Interviewer: What are we binding, and where? The target is the molybdopterin synthase sulfur carrier subunit from Ixodidae, the hard ticks, and the binder is a nanobody.
Target sequence: MPGWLSVRLLLFANARELAGTSEASLIVPAVLRDVDELKQIIFAAHPKLATLEHSAVIAVNESYIEPGVEVTLRQGDEVAFIPAISGG
Starting nanobody: QVQLVETGGGLVQAGGSLRLSCVASGGTFIPLGMGWFRQAPGKERDFVAGINWNDGTTYYQDSVKGRFTISRDNAKNTVYLQMNSLKPEDTAVYYCKAFPVPVDDPYNFRVVWGRGTLVTVSS

Predicted starting complex, target first:
């Protein structure tokens, strides 16, 4: 797809168990309006992760992505999907 | 605009089978994934089965593994859900979900849901 690229999706804690892998390739647009769009792409590829939608945070290349901020991605970026510890 | 139409719902006795179909239409697009969710009264919409369109990998909720089978027809942008050995707890409205990416405007992507089809499993 034009303007879409490949990133490395890293899955931690129970996200790893839900997806059945700790790492996957993910095709994403280079620019996203916010982190919620990135989550929806992740859920399209790994549907069981949708149960973590409200508790998980996203980091790109070890930097957390703030809500409501445009996200710019580059080929080979690392996207970490990090569930929060439930109980809070 | 991409639209999803589910068919195949109905009333069936426990132990019976149904086959749901979901057709995605309304333009030229590449889906990232398609799948099925269900919502029982008073409950959240839960994942049932899905297929990653890039590599064809299928996913199932644990409670339906071995009973339900998702399949696709790539040429028709259609997914099917074969539901065997149905139980009363499978009673729900079943929704098709797709993530289409329009070929003509790849940045105008969004999740699309169907209107749902009711499945009732009587004991």
């Amino acid at each position: 797809m034009p303007g879409w690229l490949s990133v490395r999706l890293l899955l931690f804690a129970n996200a790893r168990e839900l997806a059945g892998t700790s790492e996957a390739s993910l095709i994403v647009p280079a620019v996203l309006r916010d982190v919620d769009e990135l989550k929806q792409i992740i859920f399209a590829a790994h549907p069981k992760l949708a149960t973590l939608e409200h508790s998980a945070v996203i980091a790109v290349n070890e930097s957390y992505i703030e809500p409501g901020v445009e996200v710019t991605l580059r080929q080979g970026d690392e996207v970490a999907f990090i569930p929060a510890i439930s109980g809070g | 605009q991409v639209q999803l139409v589910e068919t195949g719902g109905g009333l069936v006795q426990a132990g019976g089978s149904l086959r749901l179909s979901c057709v995605a239409s309304g333009g030229t697009f590449i889906p990232l994934g398609m799948g099925w969710f269900r919502q029982a009264p008073g409950k959240e919409r839960d994942f049932v089965a899905g297929i990653n369109w890039n590599d064809g990998t299928t996913y199932y909720q644990d409670s339906v593994k071995g009973r339900f089978t998702i399949s696709r027809d790539n040429a028709k942008n259609t997914v099917y859900l074969q539901m065997n050995s149905l139980k009363p707890e499978d009673t729900a409205v079943y929704y098709c979900k797709a993530f289409p990416v329009p070929v003509d405007d790849p940045y105008n992507f969004r999740v699309v849901w169907g209107r749902g089809t009711l499945v009732t499993v009587s004991s």

Designer: It is a small protein that carries sulfur for building the molybdenum cofactor. The site combines a helical stretch, from Glu37 to Thr51, with Trp4, Ile27 and Pro29 on strands and Met1 and Pro2 in a loop. It is mostly greasy, with Glu37 and Lys48 supplying charge. All binding effects here, like the structures, are computed predictions, not measurements.

Interviewer: What holds the starting binder there? And how are residues numbered?

Designer: Sequentially along each chain, not by an antibody scheme. In CDR3, the binder's Phe99 lies against target Gln40, Ile41 and Ala44, while Val101 and Phe109 both pack on Trp4. In the framework, Phe47 covers Pro47 and Lys48, and Asp62 forms a salt bridge with Lys48. This design is the first incumbent.

Interviewer: Trial 1. Quick sanity check on K97D: gain, loss, or wash?

Designer: Loss, and a large one, by prediction; the incumbent stays. Lys97, in CDR3, only grazes target Gln40. With Asp97 the model finds no placement it trusts. The mutation swaps a long positive side chain for a short negative one, but so faint a contact doesn't explain so big a drop.

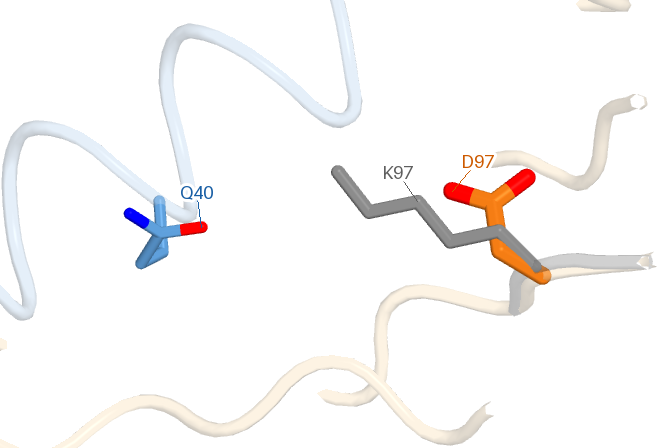
K97D in close-up, laid onto the earlier design's pose, with the old side chain gray, the new one orange and target residue Gln40 blue. Only one of the repeated predictions is pictured each time, with dashes for its possible hydrogen bonds; the description keeps to bonds found in a majority of the models.

Interviewer: Trial 2 is in CDR2. True or false: N52W would boost the binder's affinity for the target.

Designer: False; predicted affinity goes down sharply, and the incumbent stays. Asn52 lightly touches target Ala45. Once Trp52 replaces it, the binder has no reliable predicted placement. My inference is size: a large ring may not fit where a small polar side chain sat.

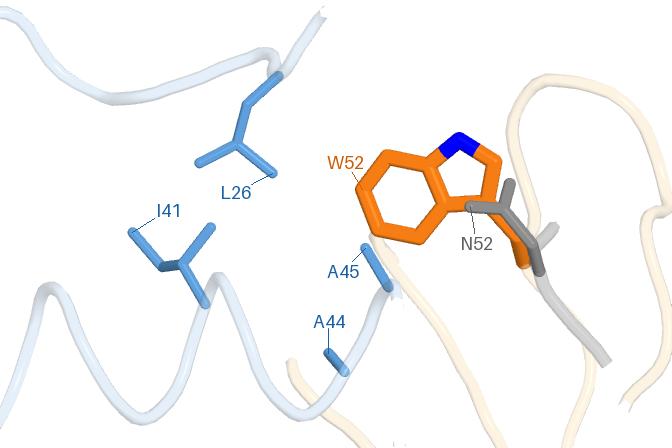
N52W in close-up, with target residues Leu26, Ile41, Ala44 and Ala45.

Interviewer: Trial 3, also in CDR2. What does N54R do to binding?

Designer: It is predicted to strengthen it, so N54R is carried forward into the new incumbent. Asn54 has no lasting contact with the target. The longer Arg54 just reaches target Ser25 and Ile27. That touch is too slight to account for the gain with any confidence.

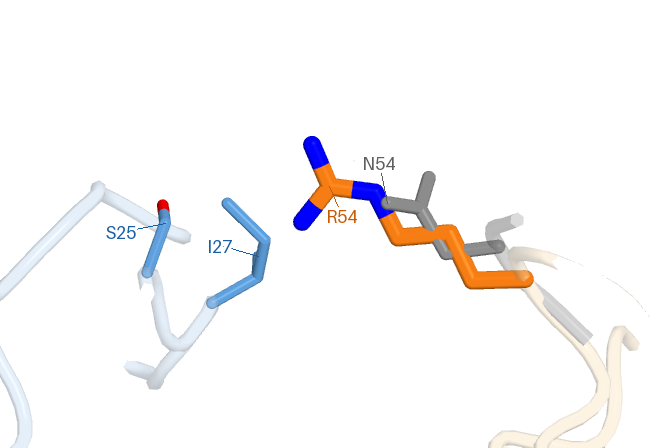
N54R in close-up, with target residues Ser25 and Ile27.

Interviewer: Trial 4 moves to CDR3. Would P106D leave the binder binding the target any differently from the incumbent?

Designer: Yes, far more weakly, according to the predictions, so the incumbent stays. Pro106 makes a hydrogen bond to target Trp4 through its own backbone. The Asp106 version has no dependable pose. Perhaps the swap disturbs the loop that presents that backbone, since proline is unusually rigid, but this is only an inference.

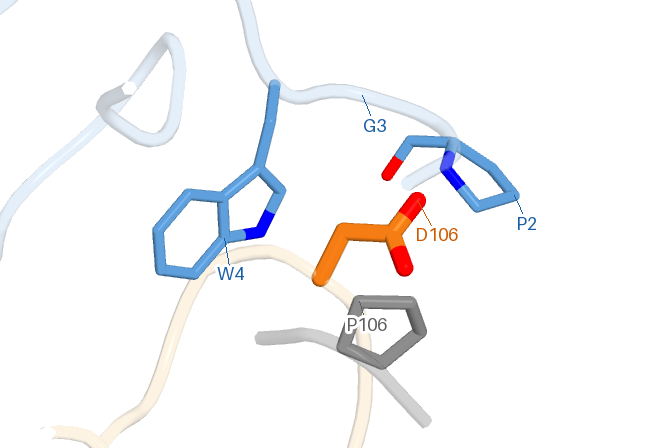
P106D in close-up, laid onto the earlier design's pose, with target residues Pro2, Gly3 and Trp4.

Interviewer: Trial 5. Would you be able to tell me whether F99S damages the interface between this binder and the target?

Designer: Yes, binding likely suffers, and badly; the incumbent stays. Phe99 packs against target Gln40, Ile41 and Ala44. With Ser99, the predicted placement is no longer trustworthy. Serine is small and polar, so it probably can't replace the greasy surface that the phenyl ring buries on the helix.

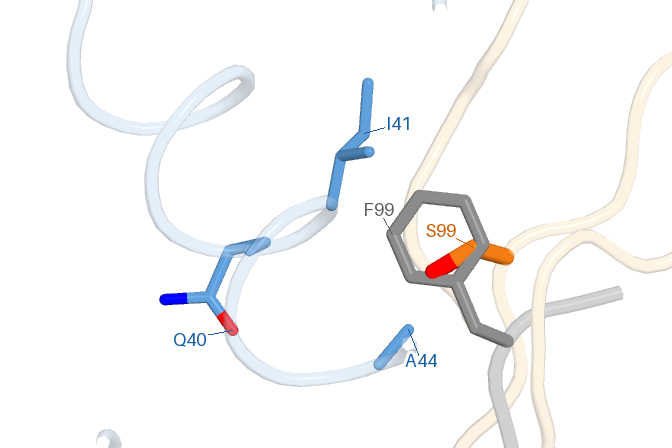
F99S in close-up, with target residues Gln40, Ile41 and Ala44.

Interviewer: Trial 6 combines three CDR3 mutations. Quick sanity check on F99Y, P100L and P102L: gain, loss, or wash?

Designer: Gain, a large one by prediction, and all three are carried forward. Tyr99 keeps an aromatic ring on target Gln40 and Ala44, exchanging Ile41 for Phe43. Neither residue 100 nor residue 102 has a steady target contact, before or after.

Elsewhere, binder Lys97 gains a hydrogen bond to Gln40 and binder Phe37 packs on Ala50. Three hydrogen bonds disappear, including the one from Pro106's backbone to Trp4. The loop may have resettled, but nothing here separates the three mutations, so none earns the credit alone.

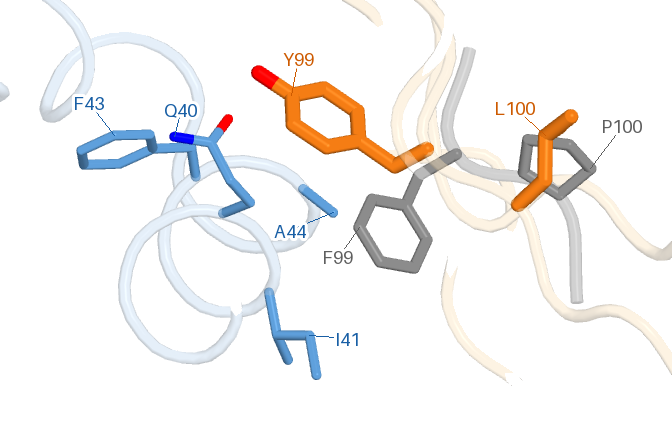
F99Y and P100L in close-up, with target residues Gln40, Ile41, Phe43 and Ala44.

Interviewer: Trial 7 returns to CDR2. True or false: R54I would boost the binder's affinity for the target.

Designer: False; predicted affinity stays about level, and the incumbent keeps Arg54. The Arg54 side chain only brushes target Ile27, and Ile54 has no steady contact at all. Asn52 meanwhile packs on Ala45. The likely reading is that neither arginine's charge nor its faint touch matters much here.

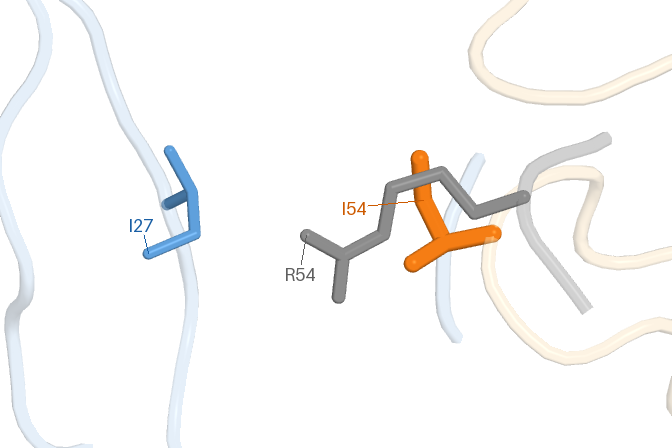
R54I in close-up, with target residue Ile27.

Interviewer: Trial 8 puts P106D into the current incumbent. What does it do to binding this time?

Designer: It is predicted to strengthen binding, so P106D is now carried forward. The setting has changed: Pro106 had already lost its backbone hydrogen bond to Trp4, so there was less to give up. Asp106 itself has no steady target contact.

The differences lie nearby. Binder Ile30 and Tyr107 now pack on target Met1, and Asn52 on Ala45, while Tyr107 leaves target Val31, Leu32 and Arg33. An indirect effect on the loop seems plausible, though the contacts don't prove it.

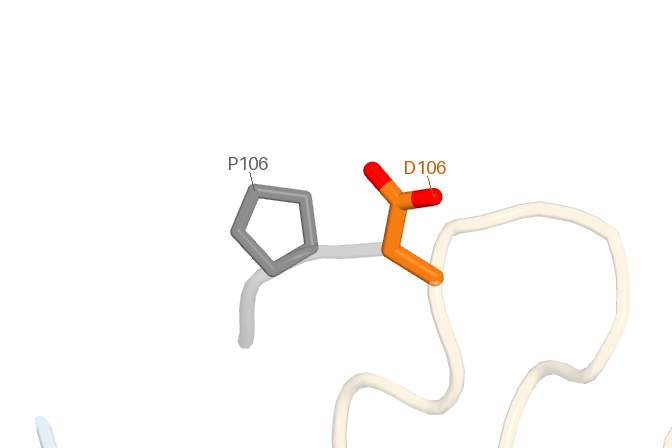
P106D in close-up, with the old binder laid onto the new pose and no target residue close enough to be drawn.

Interviewer: Trial 9, in CDR1. Would I30V leave the binder binding the target any differently from the incumbent?

Designer: No, essentially no differently, as modelled, so Ile30 stays in the incumbent. Ile30 packs on target Met1, and the slightly shorter Val30 has no lasting contact. Losing that contact costs little in the predictions, which suggests it is a minor one.

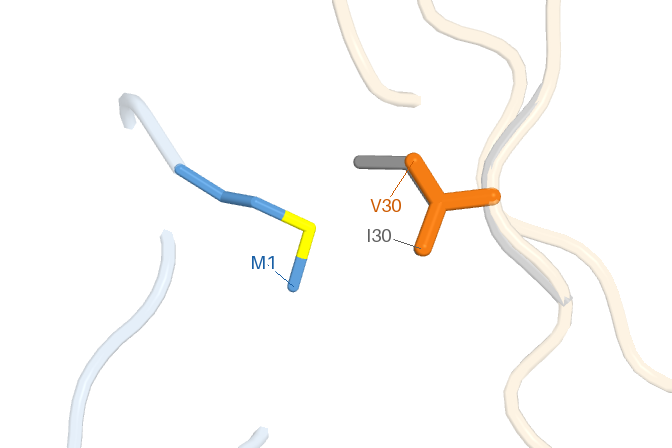
I30V in close-up, with target residue Met1.

Interviewer: Trial 10, also in CDR1. Would you be able to tell me whether G33Q damages the interface between this binder and the target?

Designer: No, binding likely holds, and the incumbent keeps Gly33. Glycine barely meets target Ala44. Gln33 adds a side-chain hydrogen bond to the backbone of Phe43 and packs on Ala44 and Pro47. But Asn52 loses both its hydrogen bond to Ala45's backbone and its packing there, and Ile30 leaves Met1. The new contacts probably just offset the lost ones.

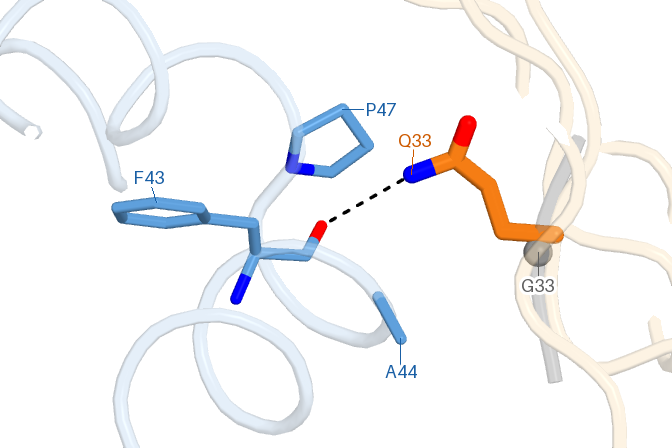
G33Q in close-up, with target residues Phe43, Ala44 and Pro47.

Interviewer: Trial 11 is another triple. Quick sanity check on I30V, Y59L and Y107R: gain, loss, or wash?

Designer: Loss, a large one by prediction; the incumbent stays. Beforehand, Tyr59 in CDR2 packs on target Pro47 and Lys48. Tyr107 in CDR3 packs on Met1 and Pro2, and its backbone hydrogen-bonds to Trp4. With all three changed, no credible pose remains. I30V alone was about neutral, so suspicion falls on the other two or on the combination, and this trial can't say which.

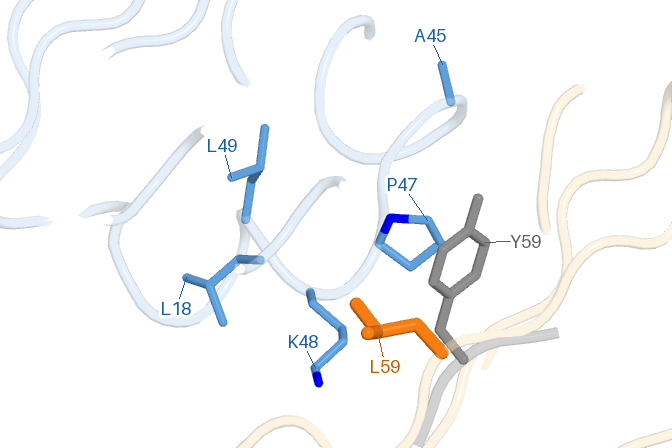
Y59L in close-up, laid onto the earlier design's pose, with target residues Leu18, Ala45, Pro47, Lys48 and Leu49.

Interviewer: Trial 12, in CDR2. True or false: G50V would boost the binder's affinity for the target.

Designer: False; predicted affinity goes down a long way, and the incumbent stays. Gly50 lightly touches target Pro47, and Val50 packs on it properly. Yet binder Phe47 lets go of Pro47 and Lys48, and Phe37 lets go of Ala50. The added bulk probably pushes those framework rings off the helix.

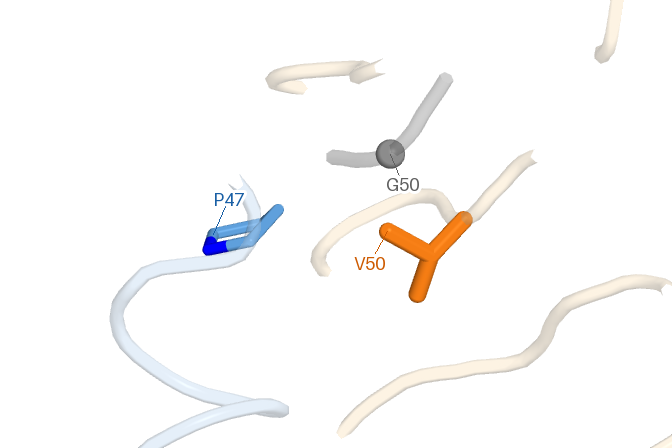
G50V in close-up, with target residue Pro47.

Interviewer: Trial 13. What does Y59M do to binding?

Designer: Nothing notable; binding is predicted to hold steady, and Tyr59 remains in the incumbent. Met59 packs on the same target residues, Pro47 and Lys48. Both side chains are large and can cover a greasy surface, so an aromatic ring seems unnecessary here.

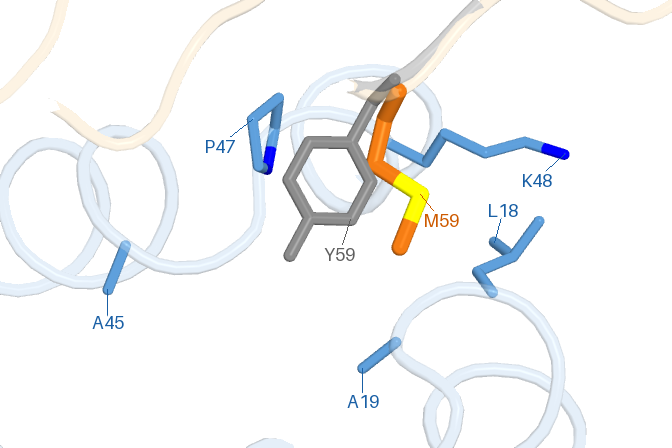
Y59M in close-up, with target residues Leu18, Ala19, Ala45, Pro47 and Lys48.

Interviewer: Trial 14. Would Y107W leave the binder binding the target any differently from the incumbent?

Designer: No, essentially no differently, the predictions say, so Tyr107 stays. Trp107 preserves the packing on target Met1 and Pro2, along with the backbone hydrogen bond to Trp4. One large aromatic seems to do the work of another.

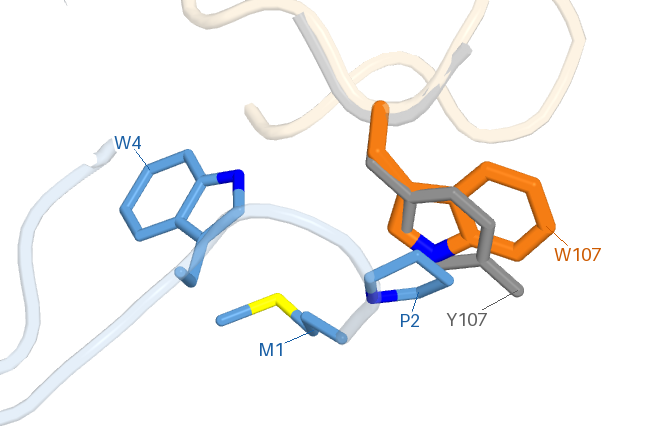
Y107W in close-up, with target residues Met1, Pro2 and Trp4.

Interviewer: Trial 15. Would you be able to tell me whether N52F damages the interface between this binder and the target?

Designer: Yes, binding likely suffers, and heavily; the incumbent stays. Asn52's side chain hydrogen-bonds to Ala45's backbone and packs on that residue. Phe52 keeps only the packing, though Tyr59 picks up a hydrogen bond to the same backbone. As with Trp52, excess size is a reasonable suspect, but the contacts alone don't explain so large a fall.

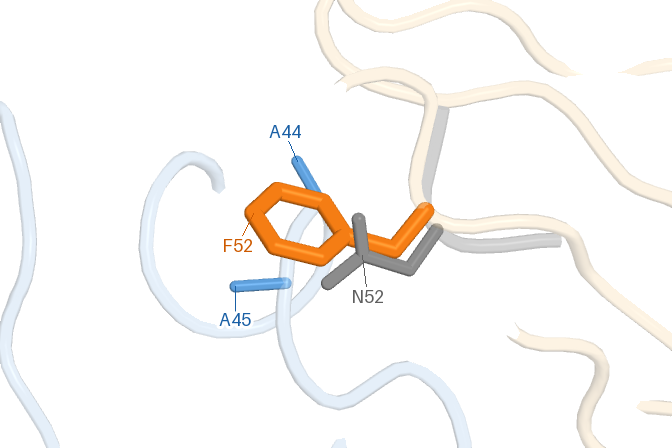
N52F in close-up, with target residues Ala44 and Ala45.

Interviewer: Trial 16. Quick sanity check on Y107R: gain, loss, or wash?

Designer: Loss, a plain one by prediction; the incumbent stays. Arg107 forms a salt bridge with target Glu70, but the packing on Met1 and Pro2 and the backbone hydrogen bond to Trp4 are gone. The new charge pair probably doesn't repay what the aromatic residue provided.

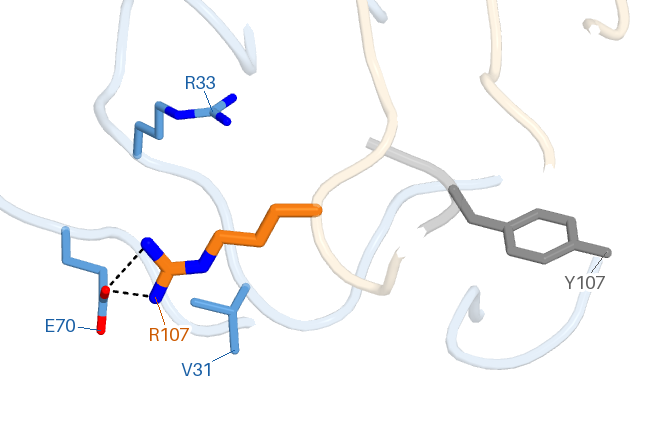
Y107R in close-up, with the old binder laid onto the new pose and target residues Val31, Arg33 and Glu70.

Interviewer: That was the last trial. Which design finishes as the overall best?

Designer: The one carrying N54R, F99Y, P100L, P102L and P106D. It is predicted to bind far better than the start, with a confident modelled interface.
Final nanobody: QVQLVETGGGLVQAGGSLRLSCVASGGTFIPLGMGWFRQAPGKERDFVAGINWRDGTTYYQDSVKGRFTISRDNAKNTVYLQMNSLKPEDTAVYYCKAYLVLVDDDYNFRVVWGRGTLVTVSS

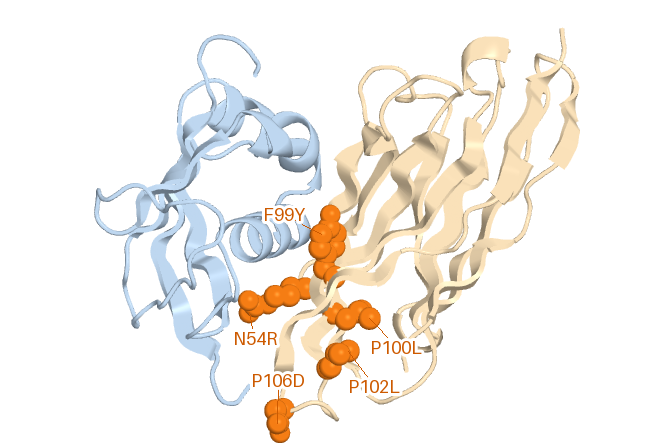
The whole final complex, with the target pale blue, the binder pale orange and the side chains that differ from the start shown as orange spheres.

Interviewer: So what does this target want from a binder?

Designer: The predictions favor broad, greasy contact with the helix and the Met1 to Trp4 edge, plus a few polar anchors. Position 99 wants an aromatic: Phe and Tyr both place a ring on the helix, and Ser fails. Tyr's own share of the gain is unknown, because it arrived with two leucines. Position 107 wants Tyr or Trp against Met1 and Pro2, not Arg.

Position 59 takes Tyr or Met over Pro47 and Lys48; Leu was tried only within a failing triple.

Interviewer: And the tighter spots?

Designer: Keep Asn at 52, where Phe and Trp both fail, and Gly at 50, where Val seems to cost the framework its grip. Keep Lys at 97, since Asp fails there and Lys can hydrogen-bond to Gln40. Asp62's salt bridge with Lys48 looks worth preserving, though no trial tests it.

Positions 30, 33 and 54 are more forgiving: Val matches Ile, Gln matches Gly, and Ile matches Arg. Position 106 depends on context, with Asp failing in the early loop and helping in the later one. So a mutation that fails once may merit another try after its surroundings change, and a new contact is worth little if it displaces better ones.